# Fitting a minibinder to a glycosyltransferase, side chain by side chain

A surface that mixes charged and oily side chains poses a chemical problem: a binder must cover the hydrophobic patches without leaving polar groups cut off from water and unpaired. The target here, a glycosyltransferase from Bacteroidales, offers such a site, built largely from loops. The binder is a helical protein of 81 residues. Every structure and outcome below is computed, and none is measured.

Target sequence: MPAFLPPTQAEYIGLSEDILFFRKQHSFLLSANAYKLRYENGIDIYGFDLLIQLVKSLKEKGINVGLVFCLPMIGDMEYYQKCLSSIKEMNIDDNILVVQREIPNGFEIWKLSDLFIRPTYTDIEGISVKEALFCGTPAVASDVCKRPSEAVLFKNRSYEDLEEKVLGFYNGSNYSSEGGISIDNRVPEQLLEIYEKCK

Starting binder: GGLRLRRMIEGQPKVTDPYDRLAALRLLDAHLTAVRDRDFEKAETVIDETKLIFFEQGVPRDEAFEYEAIAQQMIAEAKAQ

Structure prediction before any mutation:
Amino acid sequence: MPAFLPPTQAEYIGLSEDILFFRKQHSFLLSANAYKLRYENGIDIYGFDLLIQLVKSLKEKGINVGLVFCLPMIGDMEYYQKCLSSIKEMNIDDNILVVQREIPNGFEIWKLSDLFIRPTYTDIEGISVKEALFCGTPAVASDVCKRPSEAVLFKNRSYEDLEEKVLGFYNGSNYSSEGGISIDNRVPEQLLEIYEKCK
Amino acid sequence: GGLRLRRMIEGQPKVTDPYDRLAALRLLDAHLTAVRDRDFEKAETVIDETKLIFFEQGVPRDEAFEYEAIAQQMIAEAKAQ
């Protein structure tokens, strides 16, 4: 399992005002990422399509949901424009914030959110899943590869299973407190272990 | 190809922390494996993950794009075989 060290305190860059405002406007905040959008053989490799559907469904259920989607590179421009058109047609453009700038502080975005989602069609662990869990943020990830044991898995490309897992988290209302005892001390211990290995 | 990519990781001044370097080298091994196994969707996803490490660590864009170009060429060459 690859080790990952958080940036030092001097390397932290505070979150921009648009992200902080978006957090405040939505009581249930999701985060997710992709380096770039890839639509290949009829499949959205990073699962942005599943996320869009999820936000629409949660909003229709009366949940004040937001999604911060970190996308430093657009990738497939034609597909991206189709996604934006769908978001607008569904009236969820106020529920999704796409962050397209250099993100040296992606750590802070996962930490800010209530749930990190990694709905990839293919993957190699997903370093961002480990980042979210290290920050104490719960993660829901597709079952396409070995994930950290703390991640909740959903069946690859199954929207229904993804929604079930996310709603299970949301409806638990104390989702962070169910793991809170085990989580509230975990981050400092993980940092200590990393530093001891580095010497 | 793979040797050049390894040298780029090992010589990158922004990726000098042993844990970050190990993570990048493990991703390179995963890329080589995915290309060998002709799992090209995974191979490209591995490139994306490596670029995210470079991005988070402040590696200059032109250097990250050079790494990606070499890695993508390895995929293209394997597809042509």

Each candidate is made from the best design so far and compared with it.

## Glutamate 41 to serine

The serine variant shows greatly improved predicted binding. On the binder's third helix, Glu41 hydrogen-bonds to target Asn41 but sits near the like charge of target Glu40. Serine keeps a backbone hydrogen bond to target Arg38 and trades the asparagine contact for hydrogen bonds to Arg38 and Glu40, as the binder shifts. Replacing repulsion with a small hydroxyl partner probably explains the gain. The mutation is carried forward.

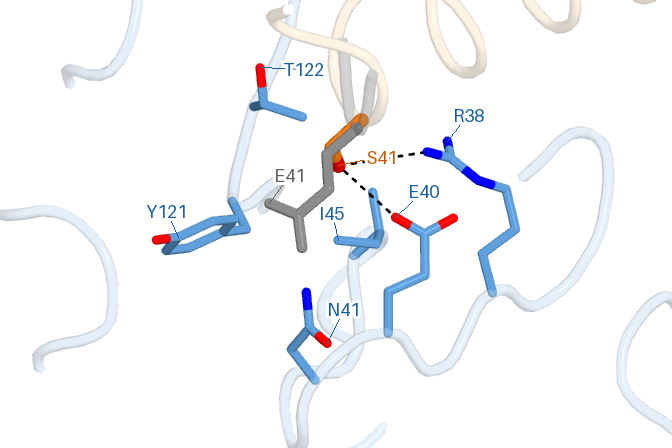
Glutamate 41 (gray) to serine (orange), with target residues including Arg38, Glu40 and Asn41 in blue. Each close-up shows one of several predicted models, with close polar atoms joined by dashes; the description keeps to bonds found in a majority of the models.

## Aspartate 48 to tryptophan

Predicted affinity falls sharply with tryptophan. Binder Asp48, midway along helix 3, forms salt bridges with target Lys36 and Arg38, hydrogen-bonds to Tyr46 and rests against Tyr35. The variant yields no reliable model of the complex, plausibly because a bulky, neutral ring cannot serve this polar network.

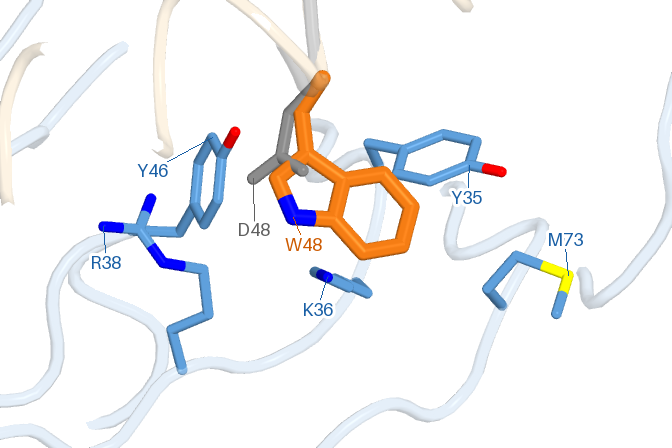
Aspartate 48 to tryptophan, overlaid on the earlier pose beside target Tyr35, Lys36, Arg38 and Tyr46.

## Aspartate 48 to isoleucine

This candidate is predicted to engage the target far less strongly than the best design so far. Again, the binder cannot be placed with confidence. Isoleucine is much smaller than tryptophan, which suggests that losing the carboxylate matters beyond any question of bulk. Asp48 stays.

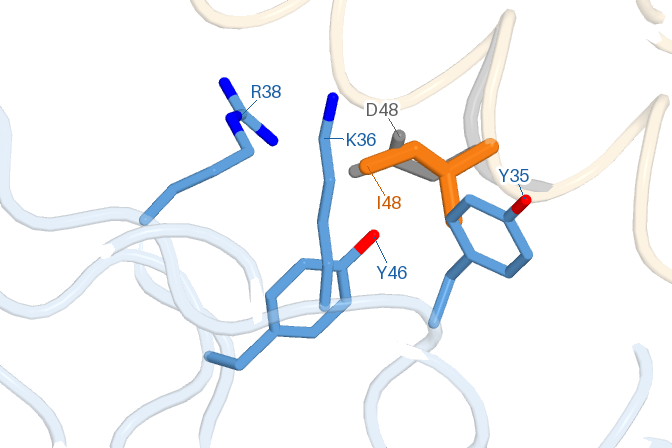
Aspartate 48 to isoleucine, overlaid on the earlier pose beside target Tyr35, Lys36, Arg38 and Tyr46.

## Lysine 51 to methionine

For methionine, the computed verdict is a gain. Binder Lys51 both touches and hydrogen-bonds to target Tyr35, whereas methionine only lies against it. The pose adjusts, bringing binder Phe65 onto target Met73 and binder Glu68 onto Tyr35. An uncharged, flexible chain may suit the aromatic ring better, though these new helix 4 contacts could also contribute. Met51 is kept.

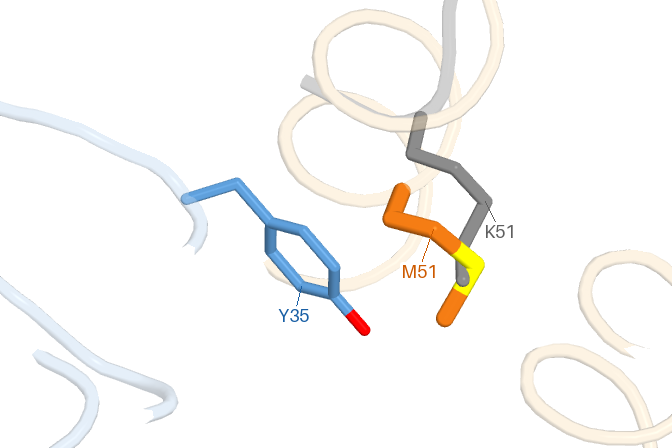
Lysine 51 to methionine, beside target Tyr35.

## Glutamate 68 to aspartate

The aspartate variant shows essentially unchanged predicted binding. One carbon shorter, it loses the hydrogen bond and packing that binder Glu68 makes with target Tyr35, while binder Asp48 gains contact with target Lys36. The lost interactions seem either minor or compensated. Glu68 stays.

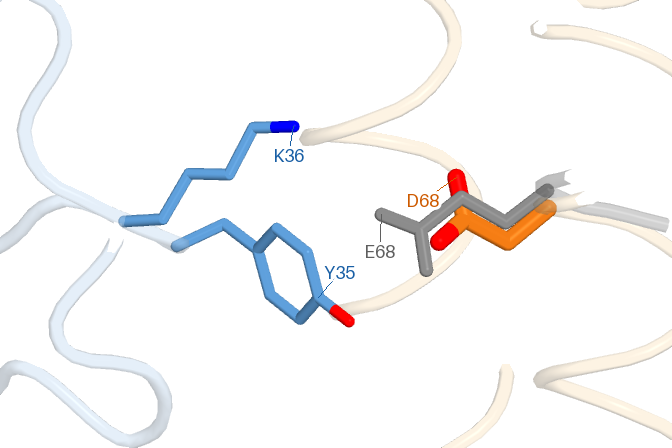
Glutamate 68 to aspartate, near target Tyr35 and Lys36.

## Tyrosine 19 to glutamate

Modelled affinity increases with glutamate. Binder Tyr19, on helix 2, only grazes target Ile194, and its replacement finds no consistent partner in this model. The binder repositions, but the contacts do not explain the gain. Glu19 is carried forward.

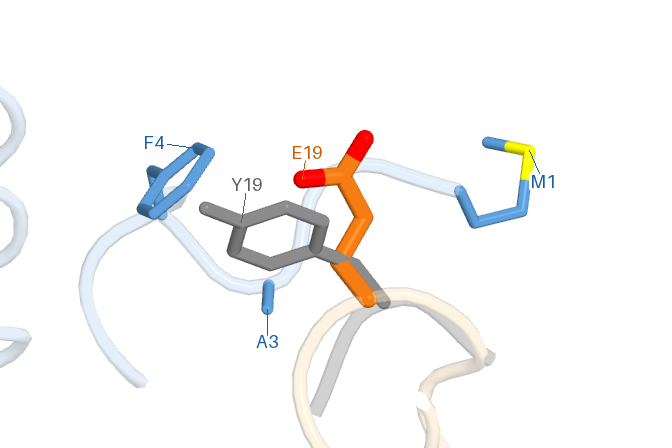
Tyrosine 19 to glutamate, with the old binder overlaid on the new pose near target Met1, Ala3 and Phe4.

## Glutamine 72 to proline

The proline candidate is expected to engage the target less strongly than the best design so far. Binder Gln72 merely brushes target Lys36, and proline makes no lasting contact. The likelier cost lies within helix 4, since proline lacks the backbone amide hydrogen that helical bonding needs. It is set aside.

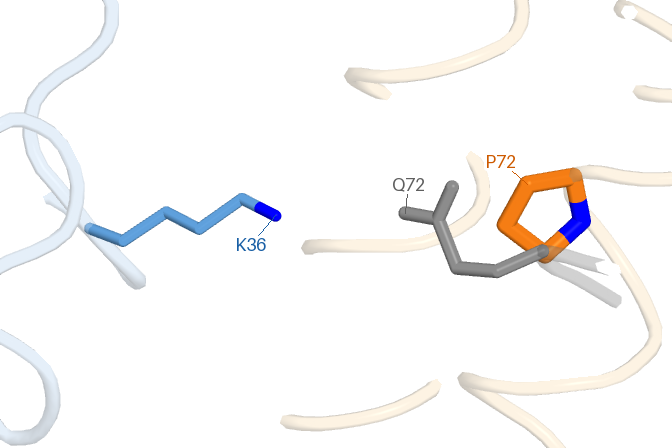
Glutamine 72 to proline, near target Lys36.

## Glutamate 44 to tryptophan

The predicted verdict on tryptophan is a large loss. Binder Glu44 lies against target Lys36 and Arg38, forming a salt bridge with the lysine. Tryptophan retains only the arginine contact. Either the missing charge or the ring's bulk could be responsible, and this candidate cannot separate them. Glu44 remains.

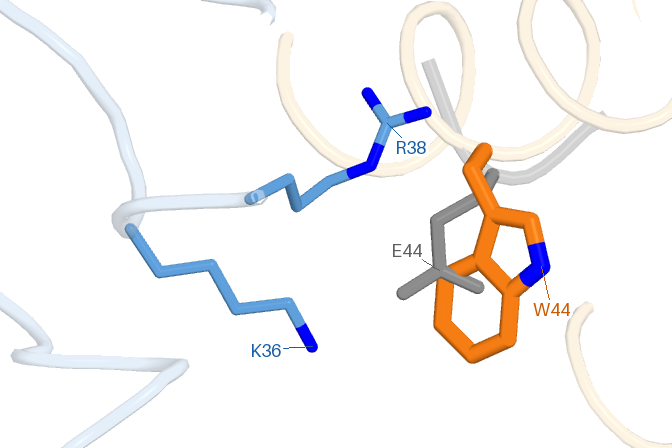
Glutamate 44 to tryptophan, beside target Lys36 and Arg38.

## Arginine 26 to isoleucine

The isoleucine variant shows about the same computed binding. Binder Arg26 reaches from helix 2 to form a salt bridge with target Glu125, while isoleucine has no stable contact. An ion pair can be worth little when water solvates both partners well, which may apply here. Arg26 is retained.

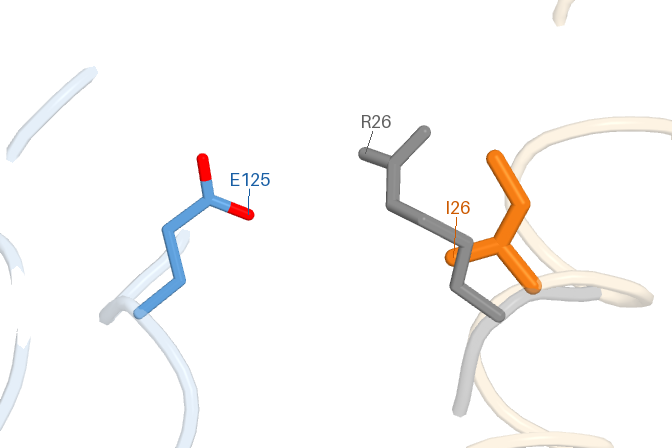
Arginine 26 to isoleucine, near target Glu125.

## Glutamate 49 to alanine and phenylalanine 55 to valine

Predicted affinity decreases with this pair. Although close to the negative charge of target Asp123, binder Glu49 hydrogen-bonds to the backbone of target Ile124, Glu125 and Gly126. Alanine loses those bonds and scarcely reaches Ile124. Valine at binder position 55 still meets target Tyr35 and Pro72, as phenylalanine does. The lost loop bonds are the more evident cause, but neither mutation is tested alone, and neither is kept.

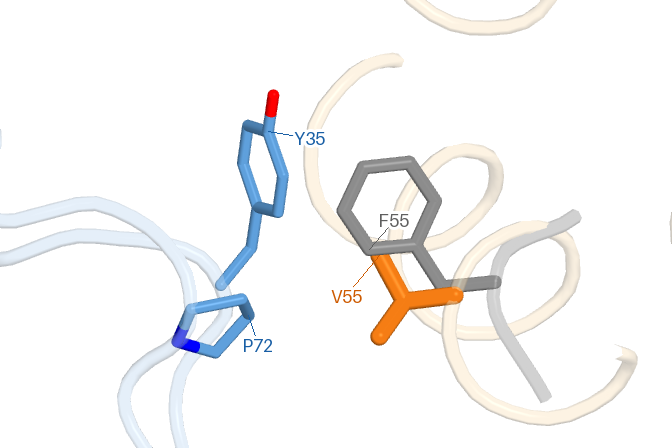
Phenylalanine 55 to valine, beside target Tyr35 and Pro72.

## Aspartate 20 to tyrosine and valine 46 to alanine

This candidate is predicted to engage the target more strongly than the best design so far. Binder Asp20 hardly reaches target Ile127, whereas tyrosine settles against Phe107, Ile127 and Glu131 and hydrogen-bonds to that glutamate. Alanine at binder position 46 gives up most of valine's contact with target Ile124. Elsewhere, binder Glu56 gains contact with target Phe107 and a hydrogen bond to the Gly106 backbone.

A ring tipped with a hydroxyl seems well matched to this partly oily, partly acidic patch, although the gain belongs to the pair. Both mutations are carried forward.

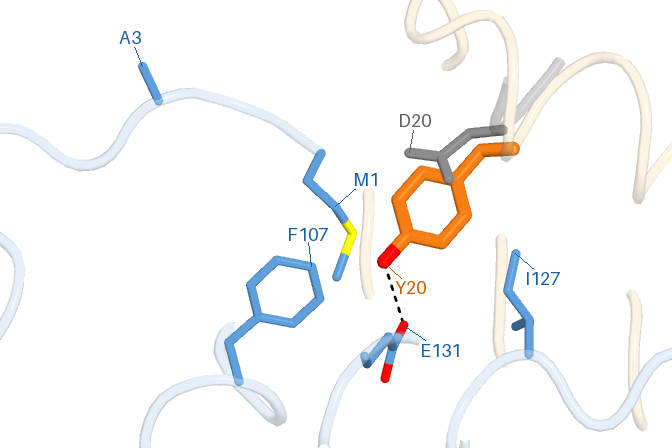
Aspartate 20 to tyrosine, with target residues including Phe107, Ile127 and Glu131.

## Aspartate 48 to serine

For serine, the computed verdict is a loss. It still touches target Tyr35 but lacks aspartate's salt bridges to Lys36 and Arg38 and its hydrogen bond to Tyr46. Binder Glu44 also loses its bridge to Lys36. Together with the tryptophan and isoleucine results, this suggests that the position needs a negative charge, so Asp48 stays.

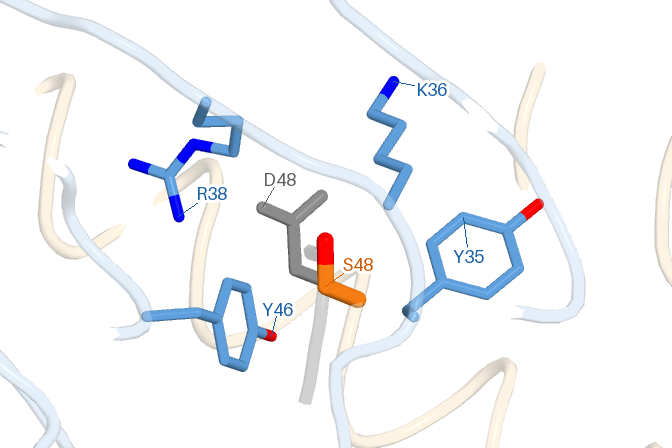
Aspartate 48 to serine, among target Tyr35, Lys36, Arg38 and Tyr46.

## Threonine 45 to aspartate and glutamate 56 to glycine

The double variant shows little change in predicted binding. Binder Thr45 hydrogen-bonds to target Arg38 and touches Thr122 and Ile124; aspartate instead forms a salt bridge with Arg38 and a hydrogen bond with Thr122. Glycine at binder position 56 gives up contacts with target Gly106 and Phe107 but removes a like charge near Glu131. Gains and losses may cancel, and the pair is not adopted.

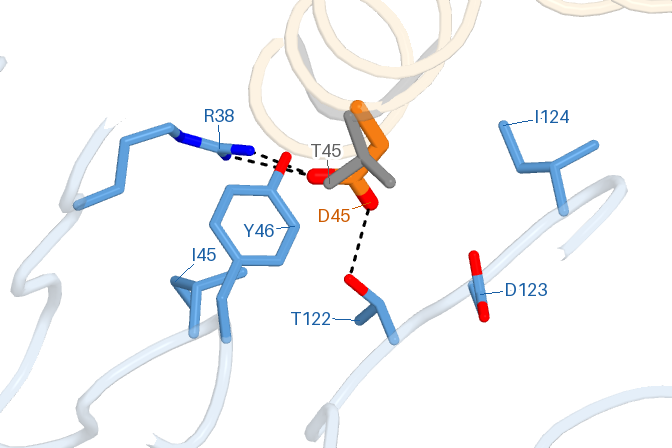
Threonine 45 to aspartate, with target residues including Arg38, Thr122 and Ile124.

## Arginine 61 to aspartate

Modelled affinity is maintained through this charge reversal. Binder Arg61 pairs with target Glu102, and aspartate pairs with neighbouring Arg101 instead. With opposite charges side by side, the target apparently accommodates either sign. Arg61 stays.

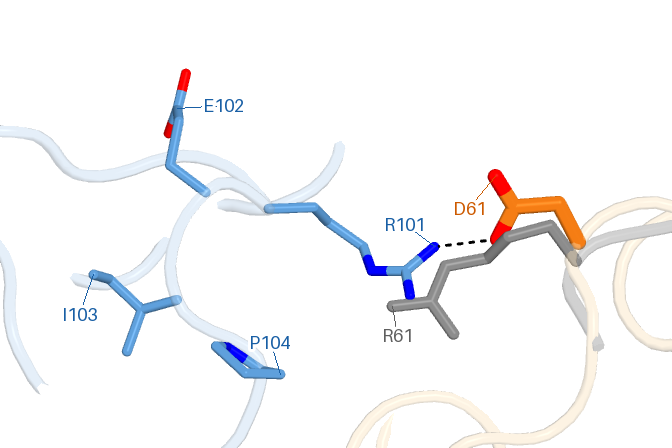
Arginine 61 to aspartate, near target Arg101, Glu102, Ile103 and Pro104.

## Glutamate 44 to tyrosine

The tyrosine candidate is expected to engage the target about as strongly as the best design so far. Like tryptophan, it keeps contact with target Arg38 and loses the Lys36 salt bridge; binder Asp48 loses its own bridge to Lys36 too. Charge loss alone therefore seems unlikely to explain tryptophan's penalty. Ring size may matter, though the two mutations are made in different backgrounds. Glu44 is retained.

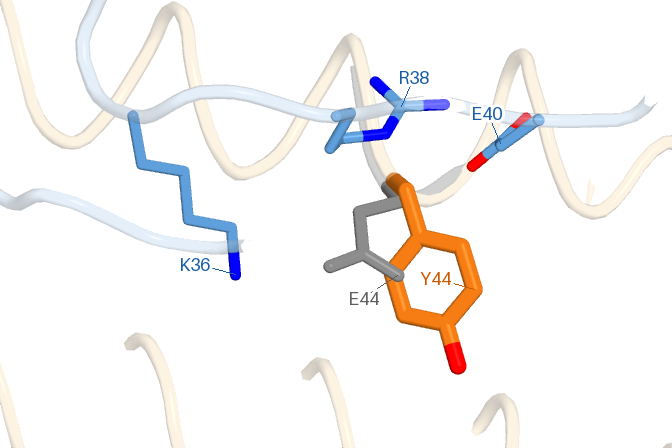
Glutamate 44 to tyrosine, beside target Lys36, Arg38 and Glu40.

## Leucine 52 to glutamate and glutamate 56 to glycine

The predicted verdict on this pair is neutral. Glutamate at binder position 52 preserves leucine's contact with target Tyr35 and gains a salt bridge to target Arg118, as does binder Glu49. Glycine again sheds the contacts with target Gly106 and Phe107, and binder Ile53 leaves target Ile127. New ion pairs may offset lost packing. Neither mutation is kept.

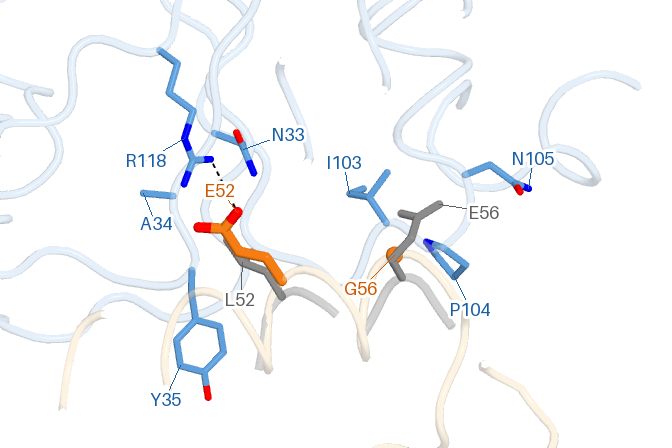
Leucine 52 to glutamate and glutamate 56 to glycine, with target residues including Tyr35, Pro104 and Arg118.

## Glutamate 19 to valine and glutamine 72 to tryptophan

This variant shows greatly reduced predicted binding. In the best design so far, binder Glu19 now forms a salt bridge with target Lys130; valine instead touches target Leu5. The binder shifts, and its Tyr20 loses packing against target Phe107 and Ile127 and the hydrogen bond to Glu131. Tryptophan at binder position 72, like glutamine, only skims target Lys36. Disruption around helix 2 is a plausible cause, but the mutations' effects cannot be separated. Both are set aside.

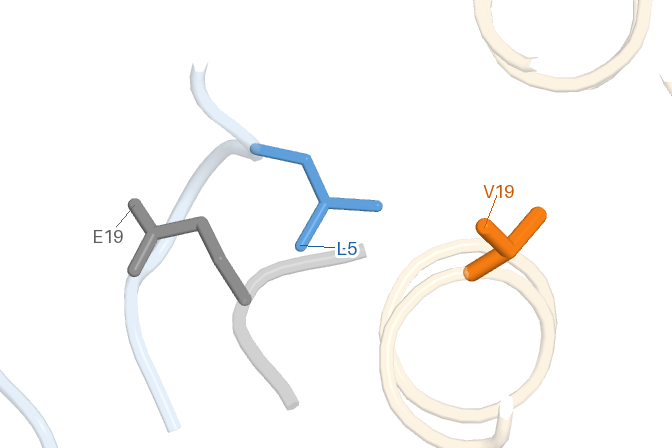
Glutamate 19 to valine, with the old binder overlaid on the new pose near target Leu5.

## The best design and what the target favors

The best design overall carries Glu19, Tyr20, Ser41, Ala46 and Met51. Its interface is modelled with confidence, and its predicted binding is far better than that of the start.

Final binder: GGLRLRRMIEGQPKVTDPEYRLAALRLLDAHLTAVRDRDFSKAETAIDETMLIFFEQGVPRDEAFEYEAIAQQMIAEAKAQ

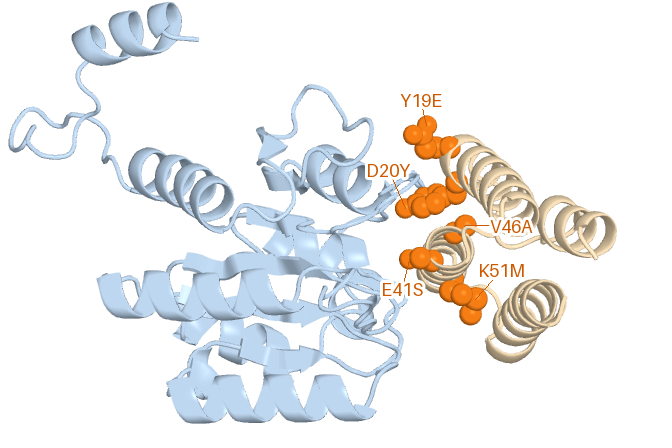
The final complex, with the target pale blue, the binder pale orange and side chains that differ from the start as orange spheres.

The predictions favor an interface centered on binder helix 3. Aspartate at 48, facing target Lys36, Arg38 and Tyr46, is the clearest preference. A small hydrogen-bonding residue suits position 41, and a flexible hydrophobic one suits 51, against target Tyr35. On helix 2, glutamate is favored at 19. Paired mutations give less direct support for a carboxylate at 49, holding the target's loop backbone, and tyrosine at 20, covering target Phe107 and Ile127.

Binder positions 26, 61 and 68 appear more tolerant, so a visible polar contact need not be an important one. The predictions argue against an acid at 41 beside target Glu40, an uncharged residue at 48, tryptophan at 44 and proline at 72 in helix 4.